# Fitting a nanobody to a helical Hpt surface

A helix uses most of its backbone hydrogen bonds internally, so it offers a binder mainly side chains. At this site on the Hpt domain-containing protein of an uncultured Sulfitobacter sp., nonpolar and charged side chains lie close together. The chemical problem for a nanobody is to cover the former without cutting the latter off from water or a polar partner.

Target sequence: MKEPLEAAPEQSAVKAFSRMAPATVAEMLTIFPEEKLVDLVRKYVTDTSERLAKITEAGAAHDAKTIGEQAHSIKGSSLVLGFTDMAELARALEHRAREGQPCDDIISQIRSELADLVTCL

Starting nanobody: QVQLVESGGGSVQAGGSLRLSCVASGDISSFFLVGWFRQAPGKEREGVAALIPAKGKTYYADSVKGRFTVSLDNAKNTVYLQMNSLKPEDTALYYCAADYWASFNPLNPEKYKYWGQGTQVTVSA

A model of the two together, with the target as the first chain:
Amino acid sequence: MKEPLEAAPEQSAVKAFSRMAPATVAEMLTIFPEEKLVDLVRKYVTDTSERLAKITEAGAAHDAKTIGEQAHSIKGSSLVLGFTDMAELARALEHRAREGQPCDDIISQIRSELADLVTCL
Amino acid sequence: QVQLVESGGGSVQAGGSLRLSCVASGDISSFFLVGWFRQAPGKEREGVAALIPAKGKTYYADSVKGRFTVSLDNAKNTVYLQMNSLKPEDTALYYCAADYWASFNPLNPEKYKYWGQGTQVTVSA
């Protein structure tokens, strides 16, 4: 599979930015070239994917502490890049884990949100 | 604890078809990636097809595009590989693999943690 360094990456990058808060995109593009923002989004996706894998495994192990810690980190990085839908899901997950409430439906929603973002890149 | 079990391999003449199945012991929709890989004798394991269960997005190696189709049946917890217009160079041990991690390179076997034990496909000239 080829890296999206050719004509397709610009269309994919525009799709990913549409999932970020518009003010955040506008602000970051005053600081970074577009390709750098794409790199930051790719790193965010990679880091969030790693955390989601840990969350999925922690759910199977009934390890609410790990779920909460990973959710907290996803919330923080999501807010930085303006992925506000993901931040809300991560906040809800952190809260449910802390309260000992069922997490599977929120975890599934986070997975779906991340999958949407991956398919834009 | 994760188990993936392949079936449907066999011997077929060139031009024929086979359908491989991979049944997961857990909820297959909890994986971020599911893929099919193959390894011929003396060659490295290579990606054949992959899919993202949450979105149904599929990926194919150039050598199989238009001939192979990967699909998912969530109700049966099964991923399929439909292989049409088979060629002798498709002869290999075929593996199902899955991972909870996202990847921008879903046909790279190094990105997958969970593997089945393989099912043999043999295509005669």

All structures and binding effects here are computed in silico, not measured. Numbering is sequential along each chain, with no antibody scheme. Each mutant is compared with the parent sequence, the best design up to that point.

## The CDR3 loop

The mutation F104→G is predicted to destabilize the complex severely. In the parent sequence, this CDR3 phenylalanine rests against target R42, V45 and L121. Glycine removes the ring and loosens the backbone, and the mutant has no reliable docked structure. The ring probably helps anchor the loop.

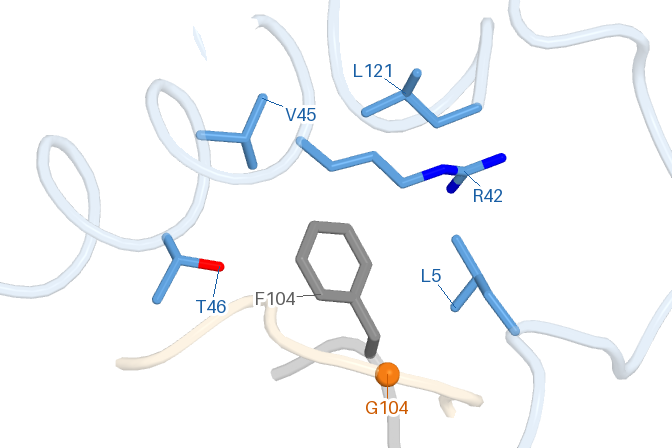
F104→G near target R42, V45 and L121, with the old side chain gray, the new one orange and target residues blue. Only one of the repeated predictions is pictured each time, with dashes for its possible hydrogen bonds; the text follows the consensus of the predictions, so the two can differ.

With P106→Y, computed binding goes down. The proline makes no persistent target contact and the mutant's placement is uncertain, so contacts do not explain the loss. Proline's restricted backbone may help shape CDR3.

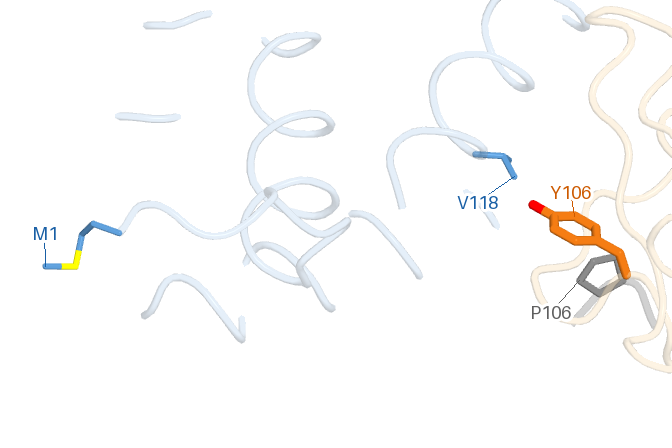
P106→Y, shown with target M1 and V118.

## Polar contacts and the neighboring loops

K55→R leaves computed binding essentially unchanged. The CDR2 lysine lies against target A115 and D116, forming a salt bridge with the latter. Arginine keeps that bridge and trades A115 for S112, suggesting that either positive side chain serves. The parent sequence keeps its lysine.

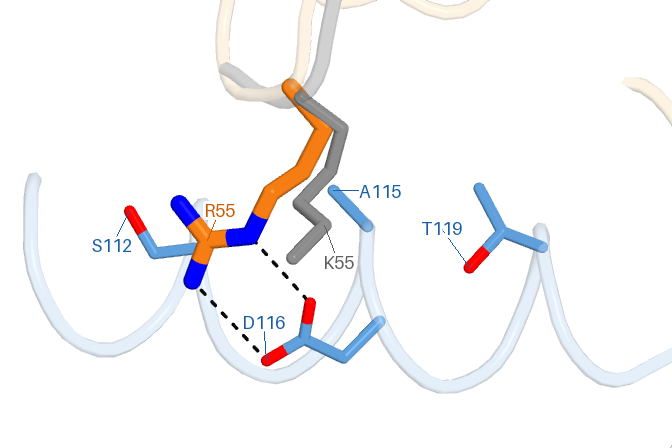
K55→R beside target S112, A115, D116 and T119.

The Y114→V mutant underperforms in silico. This CDR3 tyrosine hydrogen-bonds to target E57, which the short, nonpolar valine cannot do. However, the mutant cannot be placed reliably, so the cause could as easily be lost support for the loop as the missing bond.

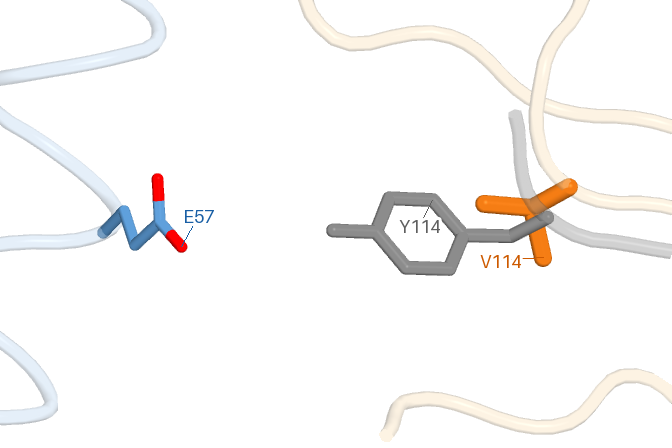
Y114→V, shown with target E57.

S29→G/F31→L lowers computed binding. Both original CDR1 residues only graze target R111, and the mutant settles into no dependable arrangement. Added flexibility or the missing ring might disturb the loop, but the two effects cannot be separated.

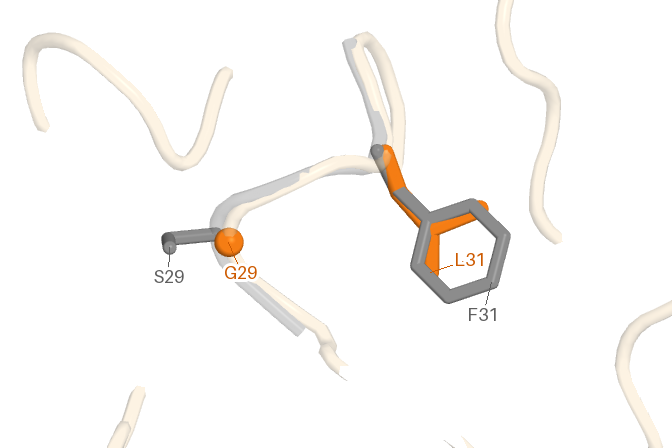
S29→G/F31→L, with no target residue near enough to be drawn.

A54→V/K57→I is predicted to stabilize the complex greatly. In CDR2, alanine scarcely reaches target S112 and A115, whereas valine fits against R111 and S112. Meanwhile, isoleucine only brushes target T119, where lysine had packed. Valine's extra methyl groups may fill a gap beside the arginine's hydrocarbon stem, although neither mutation is tested alone. Both enter the parent sequence.

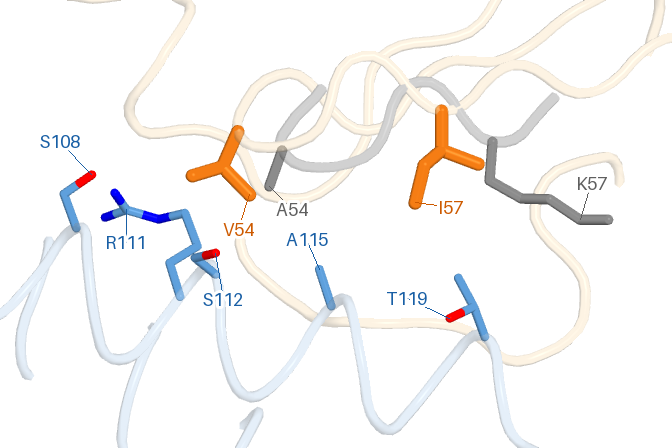
A54→V/K57→I among target R111, S112, A115 and T119.

## Packing along the helices

Computed binding falls with F104→M. In the current parent sequence, the ring touches target R42, V45, V118 and L121; methionine retains only L121. Together with the glycine result, this suggests that a flexible nonpolar chain replaces only part of what a broad, rigid ring supplies.

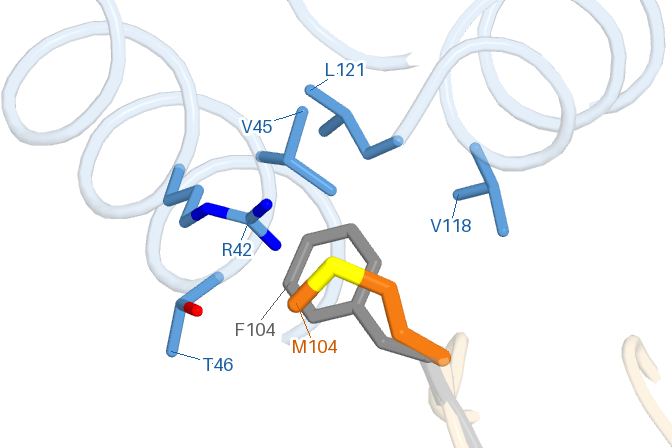
F104→M near target R42, V45, V118 and L121.

The D99→T/A102→W mutant outperforms its parent in silico. Neither aspartate nor threonine at CDR3 position 99 contacts the target consistently. At 102, tryptophan preserves alanine's backbone hydrogen bond to target S49 and adds packing against V45 and V118. Elsewhere, binder K55 regains contact with target A115, and binder K113 its salt bridge with target E57.

Covering two valines with an indole ring is a plausible source of the gain, but removing the aspartate's charge may also contribute. Both mutations are carried forward.

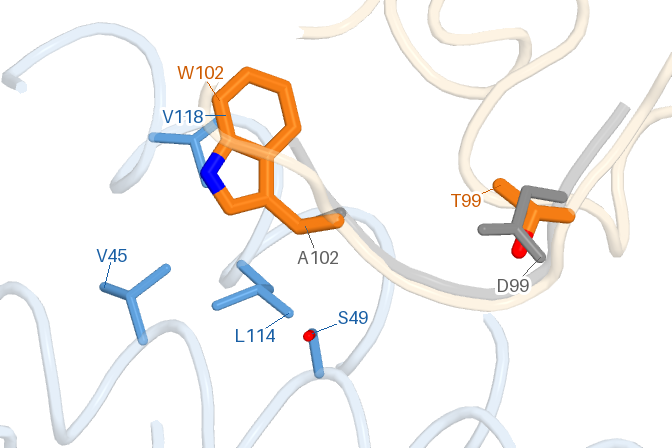
D99→T/A102→W, shown with target V45, S49, L114 and V118.

I57→V/Y114→R makes no appreciable difference to computed binding. Binder I57 now sits against target T119, and valine does the same. Arginine makes only glancing contact with target E57, so the tyrosine's hydrogen bond disappears, as does the salt bridge from binder K113. These polar links appear dispensable here, which makes the lost bond a doubtful explanation for Y114→V. The parent sequence stays as it is.

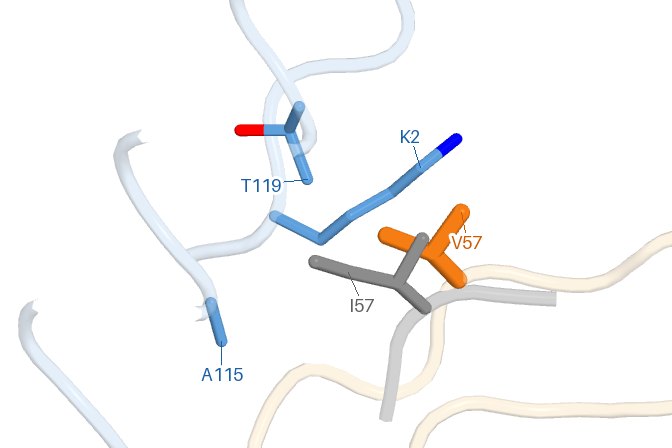
I57→V near target A115 and T119.

## The CDR1 and CDR3 faces

For F32→W/Y114→F, computed binding drops sharply. Binder F32 in CDR1 nestles among target L52, R111, L114, A115 and V118, a largely nonpolar pocket that tryptophan may overfill. Phenylalanine at binder position 114 also lacks the hydroxyl that bonds to target E57. The mutant yields no trustworthy structure, and neither mutation can be singled out.

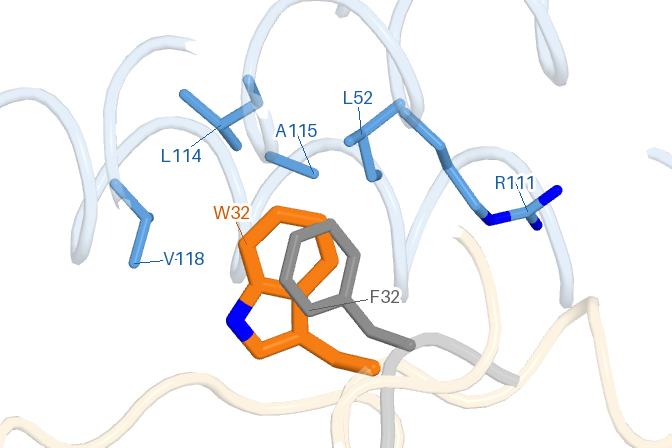
F32→W among target L52, R111, L114, A115 and V118.

S30→I/F32→G is predicted to destabilize the complex heavily. In the parent sequence, the backbone of S30 hydrogen-bonds to target R111 while F32 fills the pocket. Glycine would leave that pocket empty, and the branched isoleucine could shift the backbone. Both explanations are inferences, since the mutant's position on the target is uncertain.

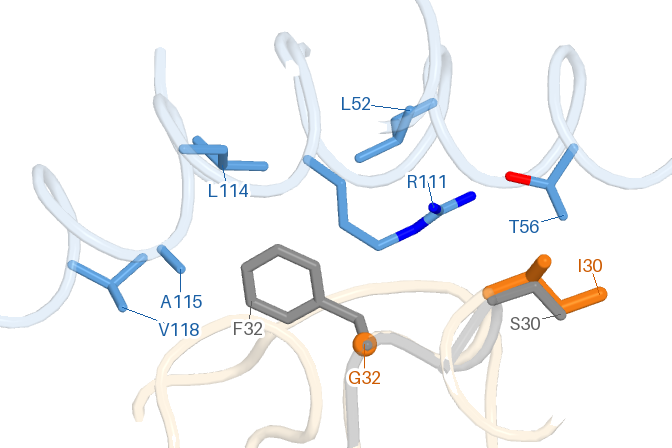
S30→I/F32→G laid onto the parent's pose, with target L52, R111, L114, A115 and V118.

Computed binding goes up with W101→I. The CDR3 tryptophan lies across target S49, E50 and A53, while isoleucine touches only E50. The reduced contact does not itself explain the gain; perhaps a smaller side chain lets the loop settle more comfortably beside W102. The mutation joins the parent sequence.

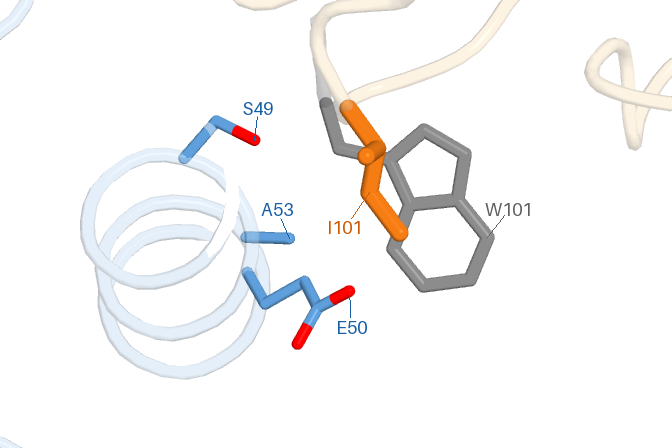
W101→I beside target S49, E50 and A53.

F32→M/Y114→W underperforms in silico. Methionine keeps contact with target L114 but loses the rest of the phenylalanine's pocket. At binder position 114, tyrosine by now only skims target E57, and so does tryptophan. Poorer pocket filling is the likelier cause, though the paired mutation leaves it unproven.

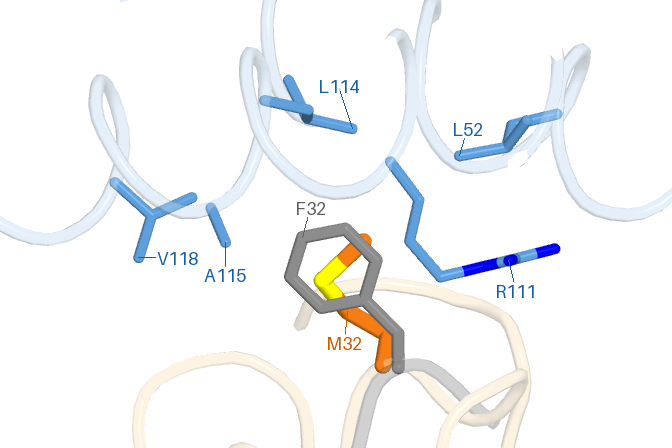
F32→M among target L52, R111, L114, A115 and V118.

Y100→S/F104→K sends computed binding down steeply. Binder Y100 spans target A53, T56 and E57, of which serine reaches only A53. Lysine makes no lasting contact in place of F104, and binder F32 loses touch with target L52. A positive charge seems ill suited to the nonpolar patch beside target R42, but two CDR3 rings are removed at once and their contributions remain entangled.

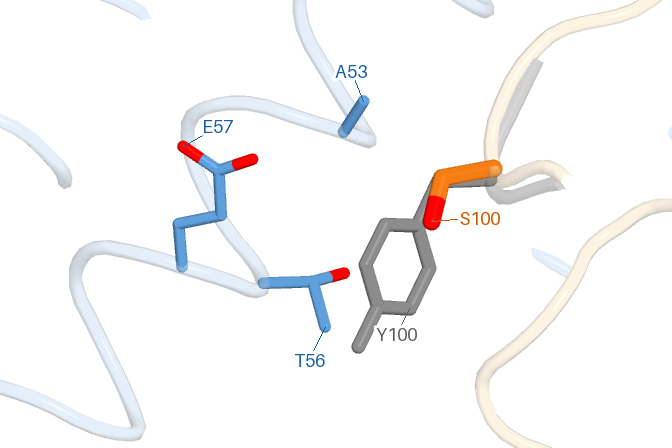
Y100→S beside target A53, T56 and E57.

The F31→Q mutant is predicted to destabilize the complex markedly. Phenylalanine and glutamine both make only marginal contact with target R111, so the interface offers no explanation. The ring may support CDR1 from within the nanobody, a role consistent with the earlier loss in the mutant carrying F31→L.

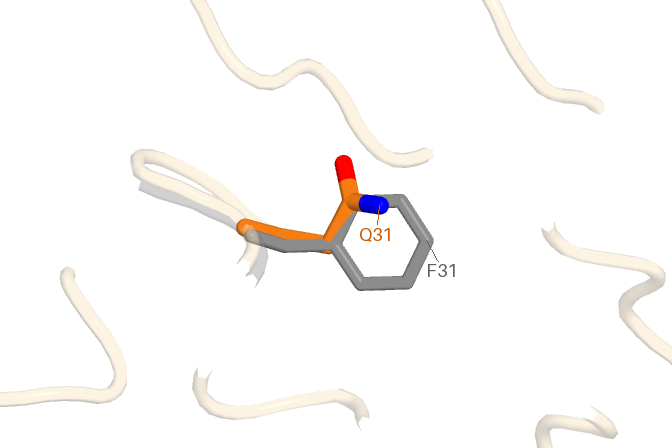
F31→Q, with no target residue within drawing range.

## The assembled interface

The best design carries A54→V/K57→I/D99→T/W101→I/A102→W. It far outperforms the starting nanobody in silico, and its interface is predicted with confidence.

Final nanobody: QVQLVESGGGSVQAGGSLRLSCVASGDISSFFLVGWFRQAPGKEREGVAALIPVKGITYYADSVKGRFTVSLDNAKNTVYLQMNSLKPEDTALYYCAATYIWSFNPLNPEKYKYWGQGTQVTVSA

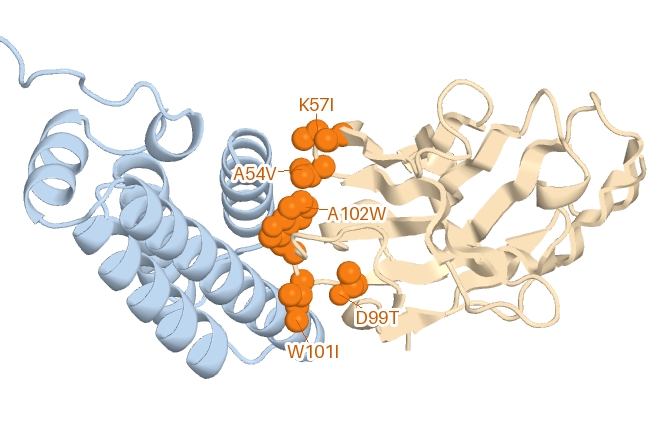
The final complex, with the target pale blue, the binder pale orange and side chains that differ from the start as orange spheres.

The predictions favor well-fitted rings on the target's nonpolar patches. Binder F104 covers target R42, V45 and L121, and binder F32 fills the pocket at target L52, R111, L114, A115 and V118. Binder W102 spans target V45 and V118, while binder Y100 lies along target A53, T56 and E57. The evidence is most direct for F104, since the others change only in paired mutations.

Around these rings, the predictions favor compact branched side chains: valine at binder 54 against target R111 and S112, isoleucine or valine at binder 57 against target T119, and isoleucine at binder 101 beside target E50. Lysine or arginine at binder 55 pairs with target D116, and the backbones of binder 30 and 102 bond to target R111 and S49.

They disfavor shrinking or charging position 104, resizing F32, and a bulky tryptophan at 101. They also caution against replacing binder F31 or P106, or putting valine at binder 114, since a residue that makes little contact with the target may still hold a binding loop in shape.